# Designing a minibinder for the β-sheet of zeta toxin

A phenylalanine marks this site on zeta toxin from Clostridium. It rises from a β-strand into a cluster of hydrophobic side chains, beside backbone with which a binder can pair. The binder here is an 80-residue minibinder.

Target sequence: MVARVGSWQDNNLQIKVGREAVKMINYYMKNDISFHQETTLAGKSIINNIKKAKEKGFFVVMNYIGLENSEIAKERVRFRVSKGGHGIPDEVIEKRYAESLLNLKDAINICDEVNIYDNTNEFIQLINIKNGTLIWRDKIMPEWAKTILK

Starting binder sequence: MTFKEFIKKLPKSSGLNSIFFKKRLPSLFSSDNSTFENVKVTEDGSKGIVEKDGKKYEFLIERVFKSDDQIISPIPVKEL

Predicted structure:
Amino acid sequence: MVARVGSWQDNNLQIKVGREAVKMINYYMKNDISFHQETTLAGKSIINNIKKAKEKGFFVVMNYIGLENSEIAKERVRFRVSKGGHGIPDEVIEKRYAESLLNLKDAINICDEVNIYDNTNEFIQLINIKNGTLIWRDKIMPEWAKTILK
Amino acid sequence: MTFKEFIKKLPKSSGLNSIFFKKRLPSLFSSDNSTFENVKVTEDGSKGIVEKDGKKYEFLIERVFKSDDQIISPIPVKEL
Repeated sequence: MVARVGSWQDNNLQIKVGREAVKMINYYMKNDISFHQETTLAGKSIINNIKKAKEKGFFVVMNYIGLENSEIAKERVRFRVSKGGHGIPDEVIEKRYAESLLNLKDAINICDEVNIYDNTNEFIQLINIKNGTLIWRDKIMPEWAKTILK
Repeated sequence: MTFKEFIKKLPKSSGLNSIFFKKRLPSLFSSDNSTFENVKVTEDGSKGIVEKDGKKYEFLIERVFKSDDQIISPIPVKEL
């Protein structure tokens, strides 16, 4: 939904899109409809939504796609934004990168399954966790991913 | 090929995290993926079949490409 708006020059439009997403998620949870959400995993609302879904009996699977560092994240965001205009300050991207890793650690403890991937050079699955328990890990682990398993 | 090996070979993501909220899922998702074998993919690449304990299960292939922010609805693996 957000990606289809094209421009973020109207703050009222951004608020309306956000409210519509919340209404859709609440509708799906209320009606026991399976759904999928793409997210930066920054902020507190996503963790709260996962907890709420678990309380309602949903089976929650997270696929986390990590990058070696925030510099790569900035490059990836700039490419996406360049298609639709000037975008997000580097400091915001750095904050969101750090927040997503913290939220990932929280998500491991509440999701039924977490799959962790590296997309720095190749898209490679690194880790599978079920019910907070490590099930499988790749032999080759980048440093950012090692901190998740401590 | 096991299901775990198949998942490792999927194309690179577009960089967005995804979360699937699945209701009334079969026990398949509570099981270790390494125990599902004999992955077969349909010719159009949209679906696959995997086996465990003599039973067949359908799964949908979700893809996120680097140059394309596609939203691919989750469809749970179901017994055939």

All structures and binding outcomes described here come from computation, and none has been measured.

In the starting model, binder residues 17 to 22 form a strand that pairs with target Phe35, Gln37 and Thr39 on one side and target Phe59, Val61 and Asn63 on the other. Each trial edits the current lead, initially the starting design, and is compared with it. Edits carry forward only when they improve predicted binding.

## Trial 1: phenylalanine 21 to glutamate

Binder Phe21 pairs its backbone with target Phe35 and rests its ring among target Phe35, Ile50, Ala53, Phe58 and Val60. With glutamate here, predicted binding is reduced, and the binder can no longer be placed reliably. Burying a charge among these hydrophobic residues is probably costly.

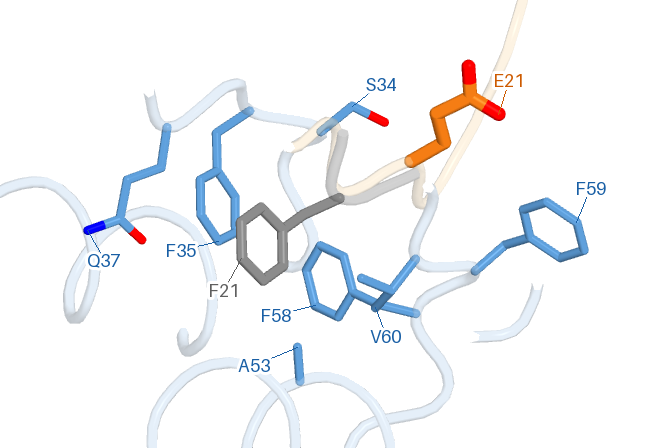
Phenylalanine 21 to glutamate, with the old side chain gray, the new one orange and target residues, including Phe35, Phe58 and Val60, blue. In every panel, a dashed line is a polar contact in that particular model; a bond that most other predictions lack is treated as absent in the text.

## Trial 2: lysine 23 to histidine and isoleucine 72 to glutamate

Binder Lys23, in the loop after the paired strand, forms a salt bridge with target Asp32 and hydrogen bonds with target Ser34 and Lys56. Binder Ile72, on the C-terminal strand, has no consistent contact. The pair weakens predicted binding and leaves the pose uncertain. A shorter, mostly neutral histidine could lose the salt bridge, but the two edits' effects cannot be separated.

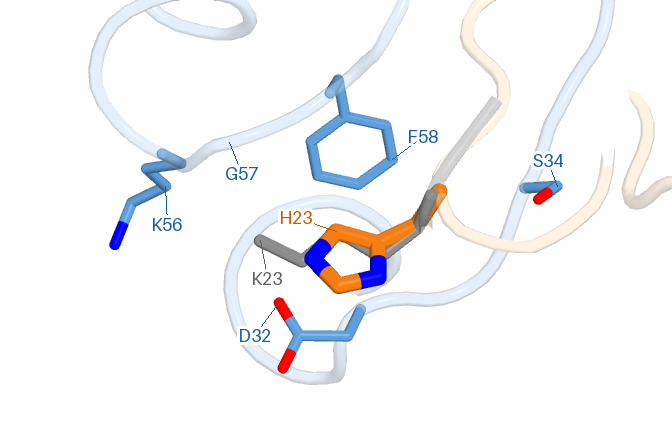
Lysine 23 to histidine, near target Asp32, Ser34 and Lys56.

## Trial 3: phenylalanine 20 to glutamate

Binder Phe20 lies against target His36 and shares backbone hydrogen bonding with target Val61. Predicted binding is weaker with glutamate, and no dependable complex emerges. The likely costs are lost aromatic packing and a residue less suited to a β-strand.

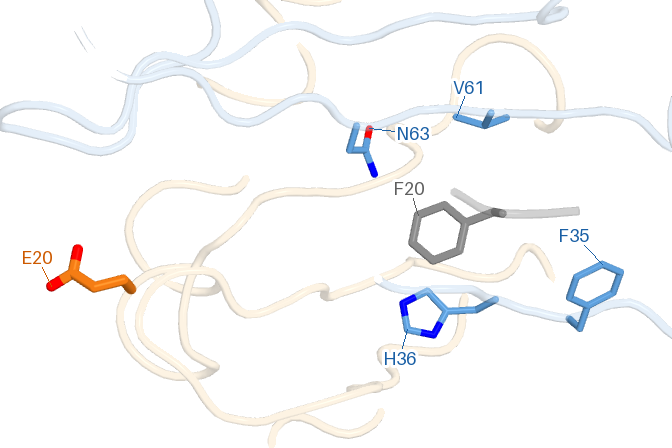
Phenylalanine 20 to glutamate, overlaid on the earlier pose beside target His36 and Val61.

## Trial 4: phenylalanine 29 to proline

Binder Phe29 sits in a loop without lasting target contact. Proline leaves predicted binding essentially unchanged. It makes no steady contact either, although the pose shifts and binder Leu60, Ser67 and Ile72 meet target Trp8, Phe123 and Tyr117, respectively. These additions bring no evident benefit.

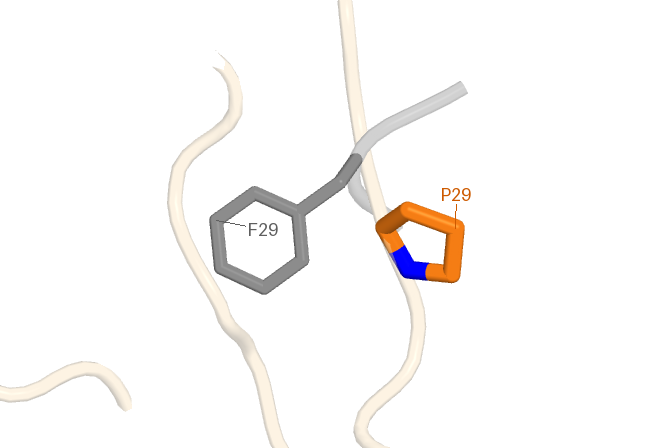
Phenylalanine 29 to proline, with the old binder overlaid on the new pose and no target residue close enough to draw.

## Trial 5: glycine 15 to alanine and phenylalanine 21 to glutamate

Binder Gly15, in a loop, grazes target Ile65 and Asn119, while binder Phe21 occupies the hydrophobic cluster. Together the edits reduce predicted binding, with no trustworthy pose. The glutamate is unfavorable alone and may be explanation enough; the alanine does not rescue it.

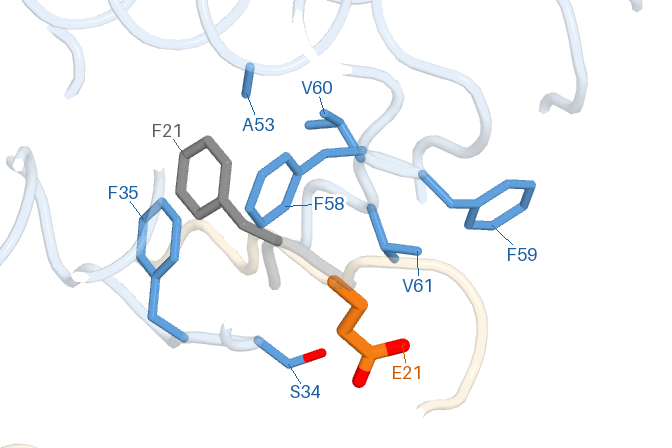
Phenylalanine 21 to glutamate, among target Phe35, Ala53, Phe58 and Val60.

## Trial 6: serine 18 to leucine

Binder Ser18 pairs through its backbone with target Asn63. Leucine gives weaker predicted binding and an unresolved placement. Since leucine can make the same backbone bonds, its bulk or its lack of a hydroxyl may be the problem.

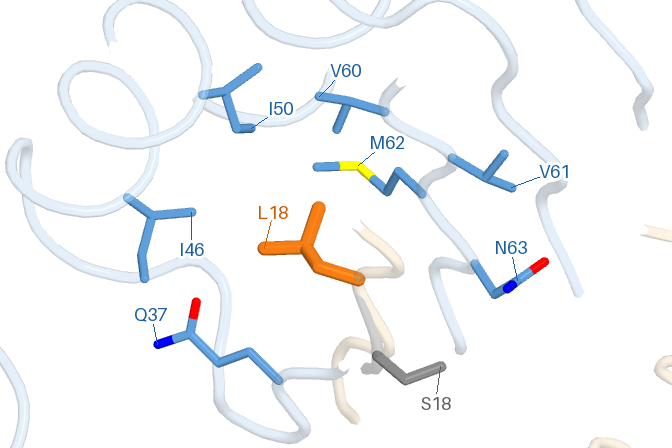
Serine 18 to leucine, with target Gln37, Met62 and Asn63.

## Trial 7: phenylalanine 21 to leucine

This edit replaces the binder ring lying among target Phe35, Ile50 and Phe58 with a smaller aliphatic group. Predicted binding is reduced, and the new contacts cannot be assigned. Hydrophobicity alone seems insufficient, so the cluster may need the ring's volume and flat shape.

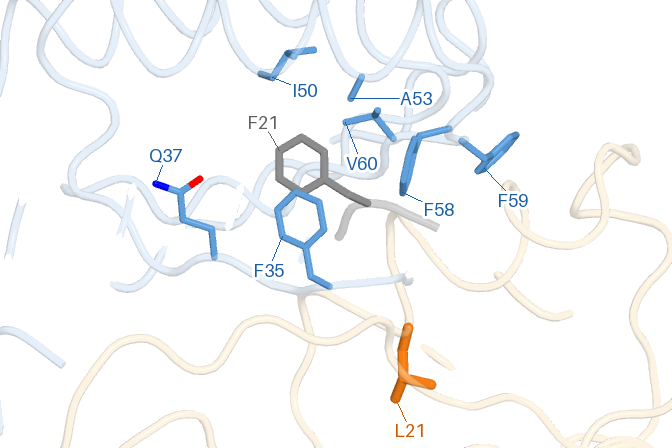
Phenylalanine 21 to leucine, overlaid on the earlier pose among target Phe35, Ile50 and Phe58.

## Trial 8: leucine 25 to isoleucine and serine 31 to threonine

Neither of these binder loop residues contacts the target consistently. After both edits, predicted binding is about the same. In a shifted pose, binder Ile25 brushes target Gln9 and Ser34, while binder Thr31 finds no regular partner. Binder Ser18 gains a hydrogen bond to target Asn63, and binder Phe20 and Phe21 reach target Trp8 and Gln37, respectively. These conservative edits appear to rearrange the interface without net gain.

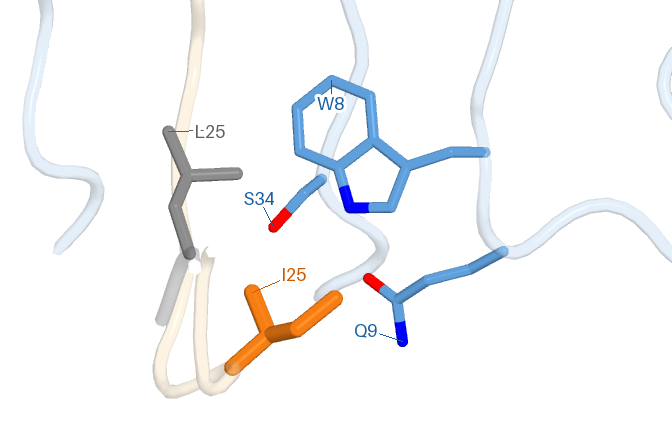
Leucine 25 to isoleucine, with the old binder overlaid on the new pose near target Trp8, Gln9 and Ser34.

## Trial 9: isoleucine 19 to asparagine

Binder Ile19 pairs with target Gln37 and nestles against target Thr39, Ile46 and Met62. Asparagine reduces predicted binding, and the model settles on no clear arrangement. A polar amide probably replaces neither the hydrophobic packing nor the strand preference of isoleucine.

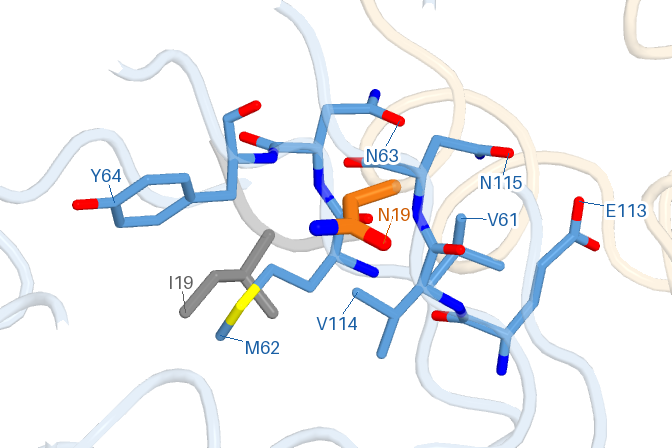
Isoleucine 19 to asparagine, overlaid on the earlier pose with target Val61, Met62 and Tyr64.

## Trial 10: phenylalanine 21 to histidine

Histidine puts a smaller, polar ring where binder Phe21 meets the cluster around target Phe35. Predicted binding is weaker, with the pose in doubt. Taken together, glutamate, leucine and histidine suggest that this position needs both size and nonpolar character.

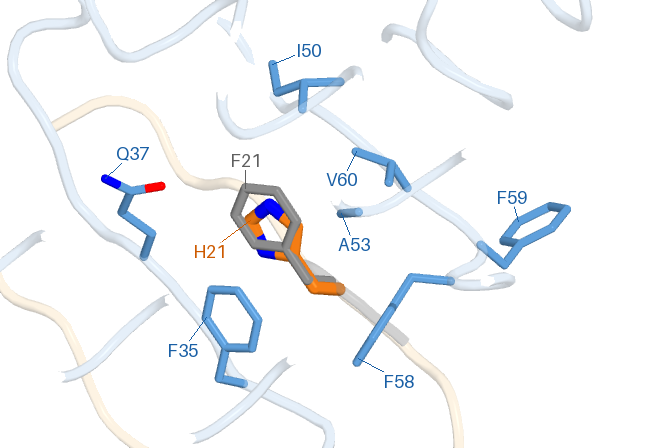
Phenylalanine 21 to histidine, among target Phe35, Ile50, Phe58 and Val60.

## Trial 11: glutamine 70 to histidine

Binder Gln70 lies on the C-terminal strand with no stable target partner. Histidine leaves predicted binding roughly unchanged. The variant's pose is unreliable, so contacts cannot explain the result.

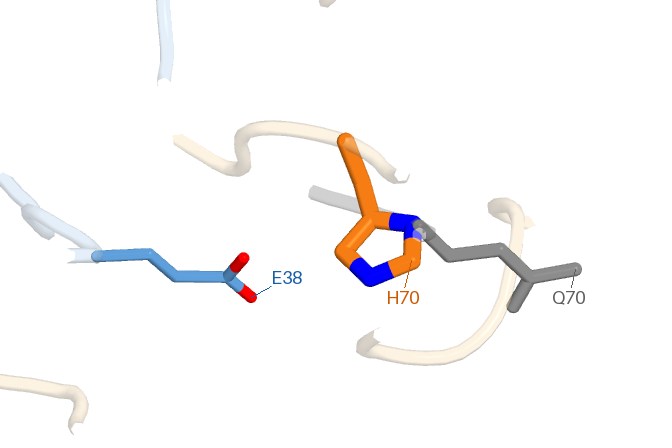
Glutamine 70 to histidine, near target Glu38.

## Trial 12: lysine 4 to phenylalanine and proline 74 to isoleucine

Binder Lys4, in the first helix, and binder Pro74, in the C-terminal strand, both lack persistent target contacts. The combination reduces predicted binding and yields no credible placement. Either large hydrophobic replacement might disturb the binder's shape, but neither is tested alone.

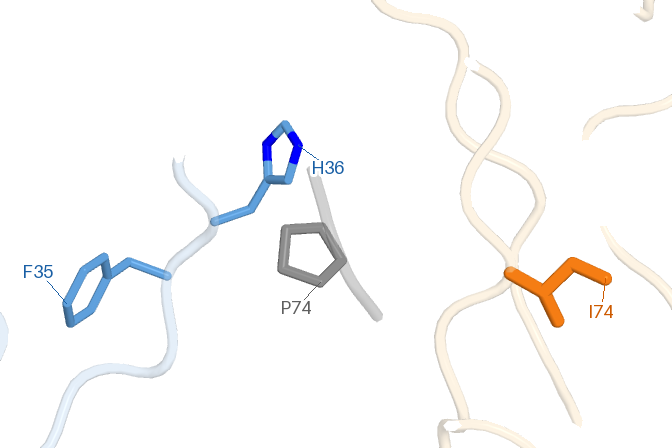
Proline 74 to isoleucine, overlaid on the earlier pose near target Phe35 and His36.

## Trial 13: aspartate 69 to glutamate

Binder Asp69 is a loop residue with no regular target contact. Lengthening it makes little difference to predicted binding. The pose moves, but glutamate also finds no lasting partner, which fits an edit that preserves the charge.

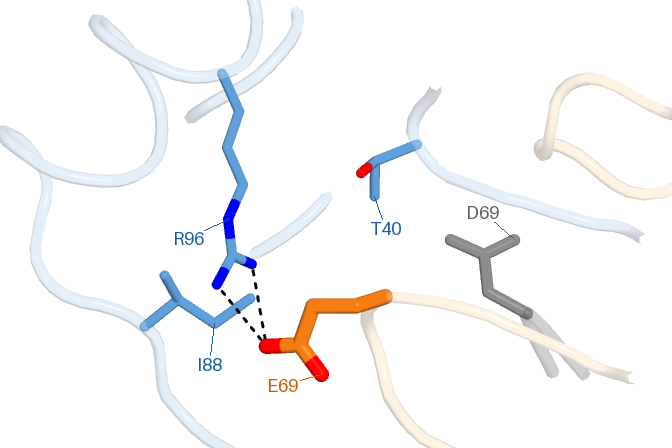
Aspartate 69 to glutamate, with the old binder overlaid on the new pose near target Thr40, Ile88 and Arg96.

## Trial 14: asparagine 17 to aspartate

Binder Asn17 pairs with target Thr39, touches target Tyr64 and hydrogen-bonds to the backbone of target Thr39, Thr40 and Ile65. Aspartate weakens predicted binding, and the complex becomes uncertain. Its shape is similar, but it cannot donate side-chain hydrogen bonds, and its charge may sit poorly near backbone carbonyls.

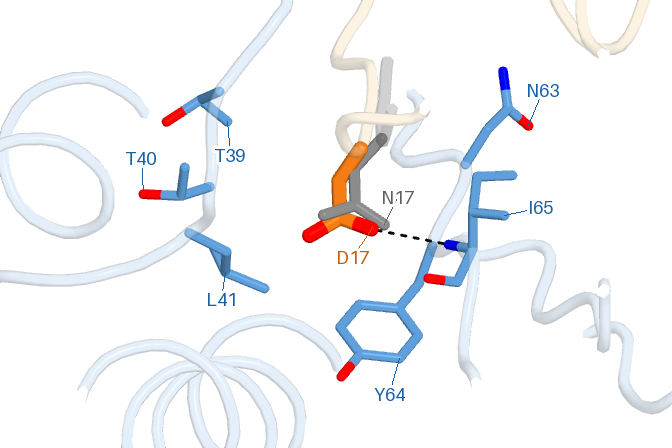
Asparagine 17 to aspartate, with target Thr39, Thr40, Tyr64 and Ile65.

## Trial 15: leucine 25 to arginine

Binder Leu25 has no sustained contact from its loop. With arginine, predicted binding stays about level. The pose shifts, adding a hydrogen bond from binder Ser18 to target Asn63 and packing between binder Arg24 and target Phe59. The new arginine has no steady partner, which may explain why this position tolerates both it and isoleucine.

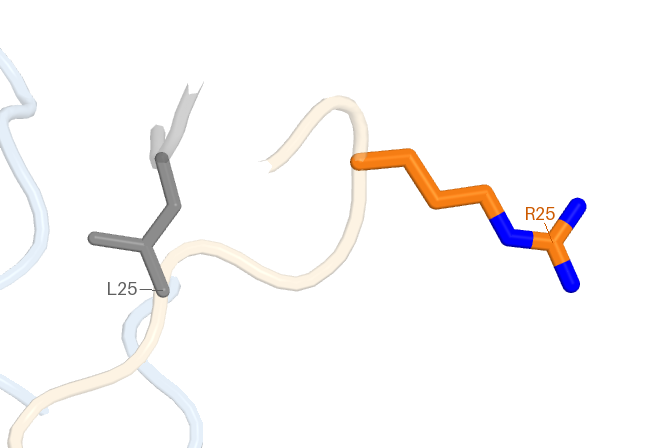
Leucine 25 to arginine, with the old binder overlaid on the new pose and no target residue within drawing range.

## Trial 16: lysine 4 to alanine

Binder Lys4, in the first helix, makes no consistent contact in the current lead, still the starting design. Alanine improves predicted binding greatly, and this variant becomes the current lead.

Binder Ala4 only skims target Tyr117 and Phe123, but the pose shifts. Binder Leu16 gains packing against target Thr39 and Thr40, and binder Ser18 hydrogen-bonds to target His36, while binder Asn17 loses its packing against target Thr39. Replacing a long, charged side chain with a small, helix-favoring one may let the helix settle beside the target's aromatic rings. The earlier phenylalanine would offer no such room, though it is tested only alongside another edit.

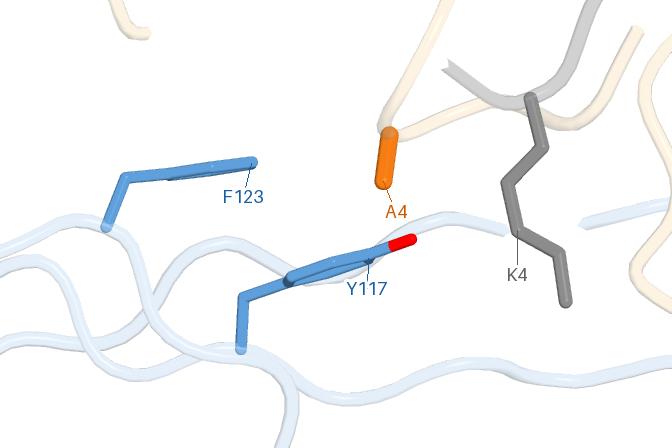
Lysine 4 to alanine, with the old binder overlaid on the new pose beside target Tyr117 and Phe123.

## Trial 17: proline 11 to alanine

Binder Pro11 lies farther along the same helix, without a steady target contact. Predicted binding is much stronger with alanine, which joins Ala4 in the current lead.

Binder Ala11 now rests against target Ile65, and binder Ile7 against target Tyr117. Binder Ser18 gains a backbone hydrogen bond to target Asn63 but loses packing with target His36. Binder Arg24 trades a backbone bond to target Ser34 for contact with target Asp32, and binder Pro26 leaves target Phe59. Alanine restores the backbone NH that proline lacks, so a more regular helix may fit this nonpolar surface better.

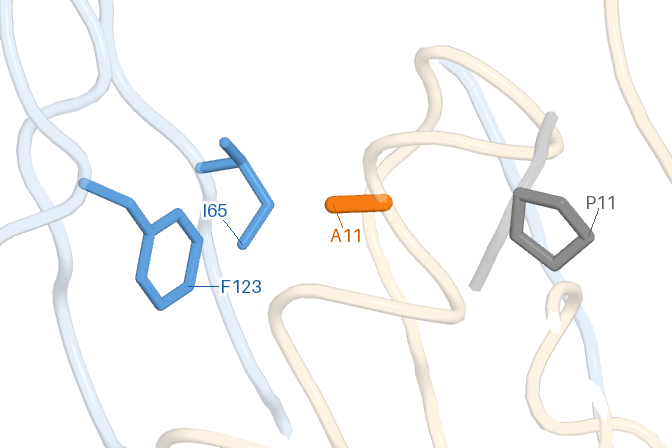
Proline 11 to alanine, with the old binder overlaid on the new pose beside target Ile65 and Phe123.

## Trial 18: isoleucine 75 to arginine

In the current lead, binder Ile75 on the C-terminal strand pairs with target Ser34 and lies against target Ser34, Phe35 and His36. Arginine reduces predicted binding sharply and is not kept.

It retains those contacts and even adds a hydrogen bond to target His36. Elsewhere, binder Ser18 and Pro26 regain their packing, while binder Arg24, Leu25 and Ser31 lose contacts with target Asp32, Ser34 and Lys130, respectively. The contacts do not readily explain so large a drop. Partly burying a flexible, charged side chain may cost more than the hydrogen bond returns.

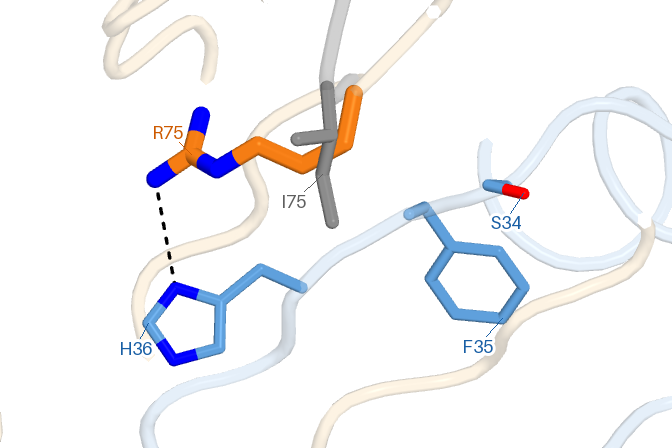
Isoleucine 75 to arginine, against target Ser34, Phe35 and His36.

## Trial 19: lysine 22 to leucine and proline 76 to isoleucine

Binder Lys22 meets target Phe59 through both backbone pairing and packing, while binder Pro76, on the C-terminal strand, has no lasting contact. Predicted binding is improved, and both edits enter the current lead.

Binder Leu22 keeps the same contacts, and binder Ile76 still has no steady partner. Binder Phe3 gains contact with target Val61, while binder Ser31 loses its hydrogen bond to target Lys130. Leucine may suit the neighboring aromatic ring, and isoleucine may regularize its strand, but neither edit can be credited separately.

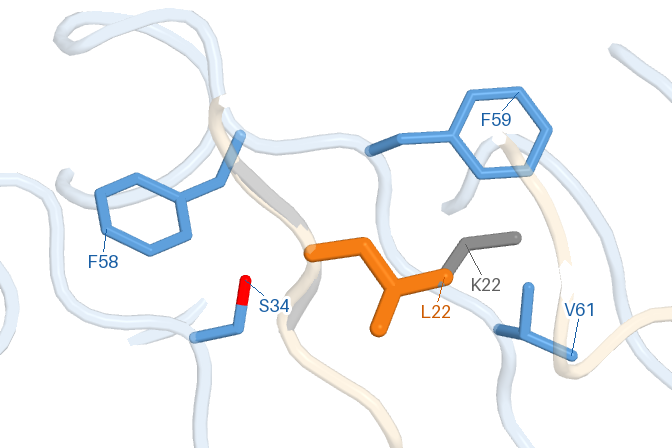
Lysine 22 to leucine, with target Phe58, Phe59 and Val61.

## The resulting design

The best design combines lysine 4 to alanine, proline 11 to alanine, lysine 22 to leucine and proline 76 to isoleucine. Its predicted binding is far stronger than the starting design's, and its interface is modelled with confidence.

Final binder sequence: MTFAEFIKKLAKSSGLNSIFFLKRLPSLFSSDNSTFENVKVTEDGSKGIVEKDGKKYEFLIERVFKSDDQIISPIIVKEL

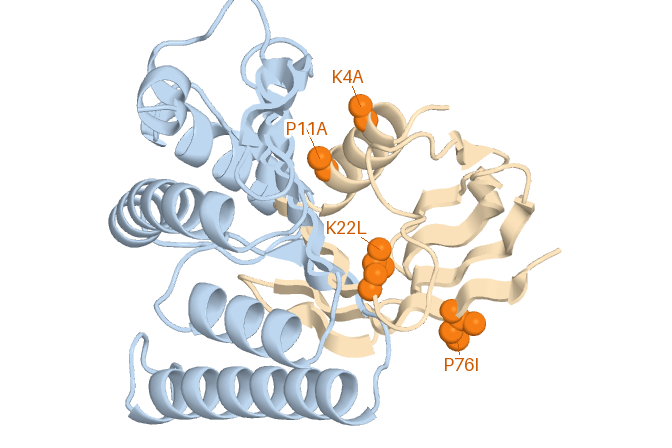
The whole final complex, with the target pale blue, the binder pale orange and side chains that differ from the start as orange spheres.

## What this target wants from a binder

The predictions favor a binder strand paired on both sides with the target's sheet. Along it, they favor an amide at position 17 to bond with target backbone, a small polar serine at 18, a branched hydrophobic residue at 19 and phenylalanines at 20 and 21. The ring at 21 fills the cluster around target Phe35, where no tested substitute matches it. Leucine is accommodated at binder position 22, and lysine at 23 complements target Asp32, though both positions are tested only in paired edits.

The largest predicted gains come from alanines at binder positions 4 and 11, on the helix face toward target Tyr117 and Ile65. The final model also pairs the binder's C-terminal strand with target Ser34, His36 and Glu38, with isoleucine strongly preferred to arginine at binder position 75. Binder Phe65 and Ile72 cover the target helix around Ala21 and Met24, although their individual contributions are untested.

The predictions argue against negative charge at binder positions 17, 20 and 21, bulk at 18, polarity at 19 and smaller side chains at 21. They also disfavor lysine at 4 and proline at 11, and offer little reward for the loop edits tried at 25, 29, 31 and 69. Overall, they favor intact backbone pairing and closely fitted nonpolar side chains over simply adding contacts.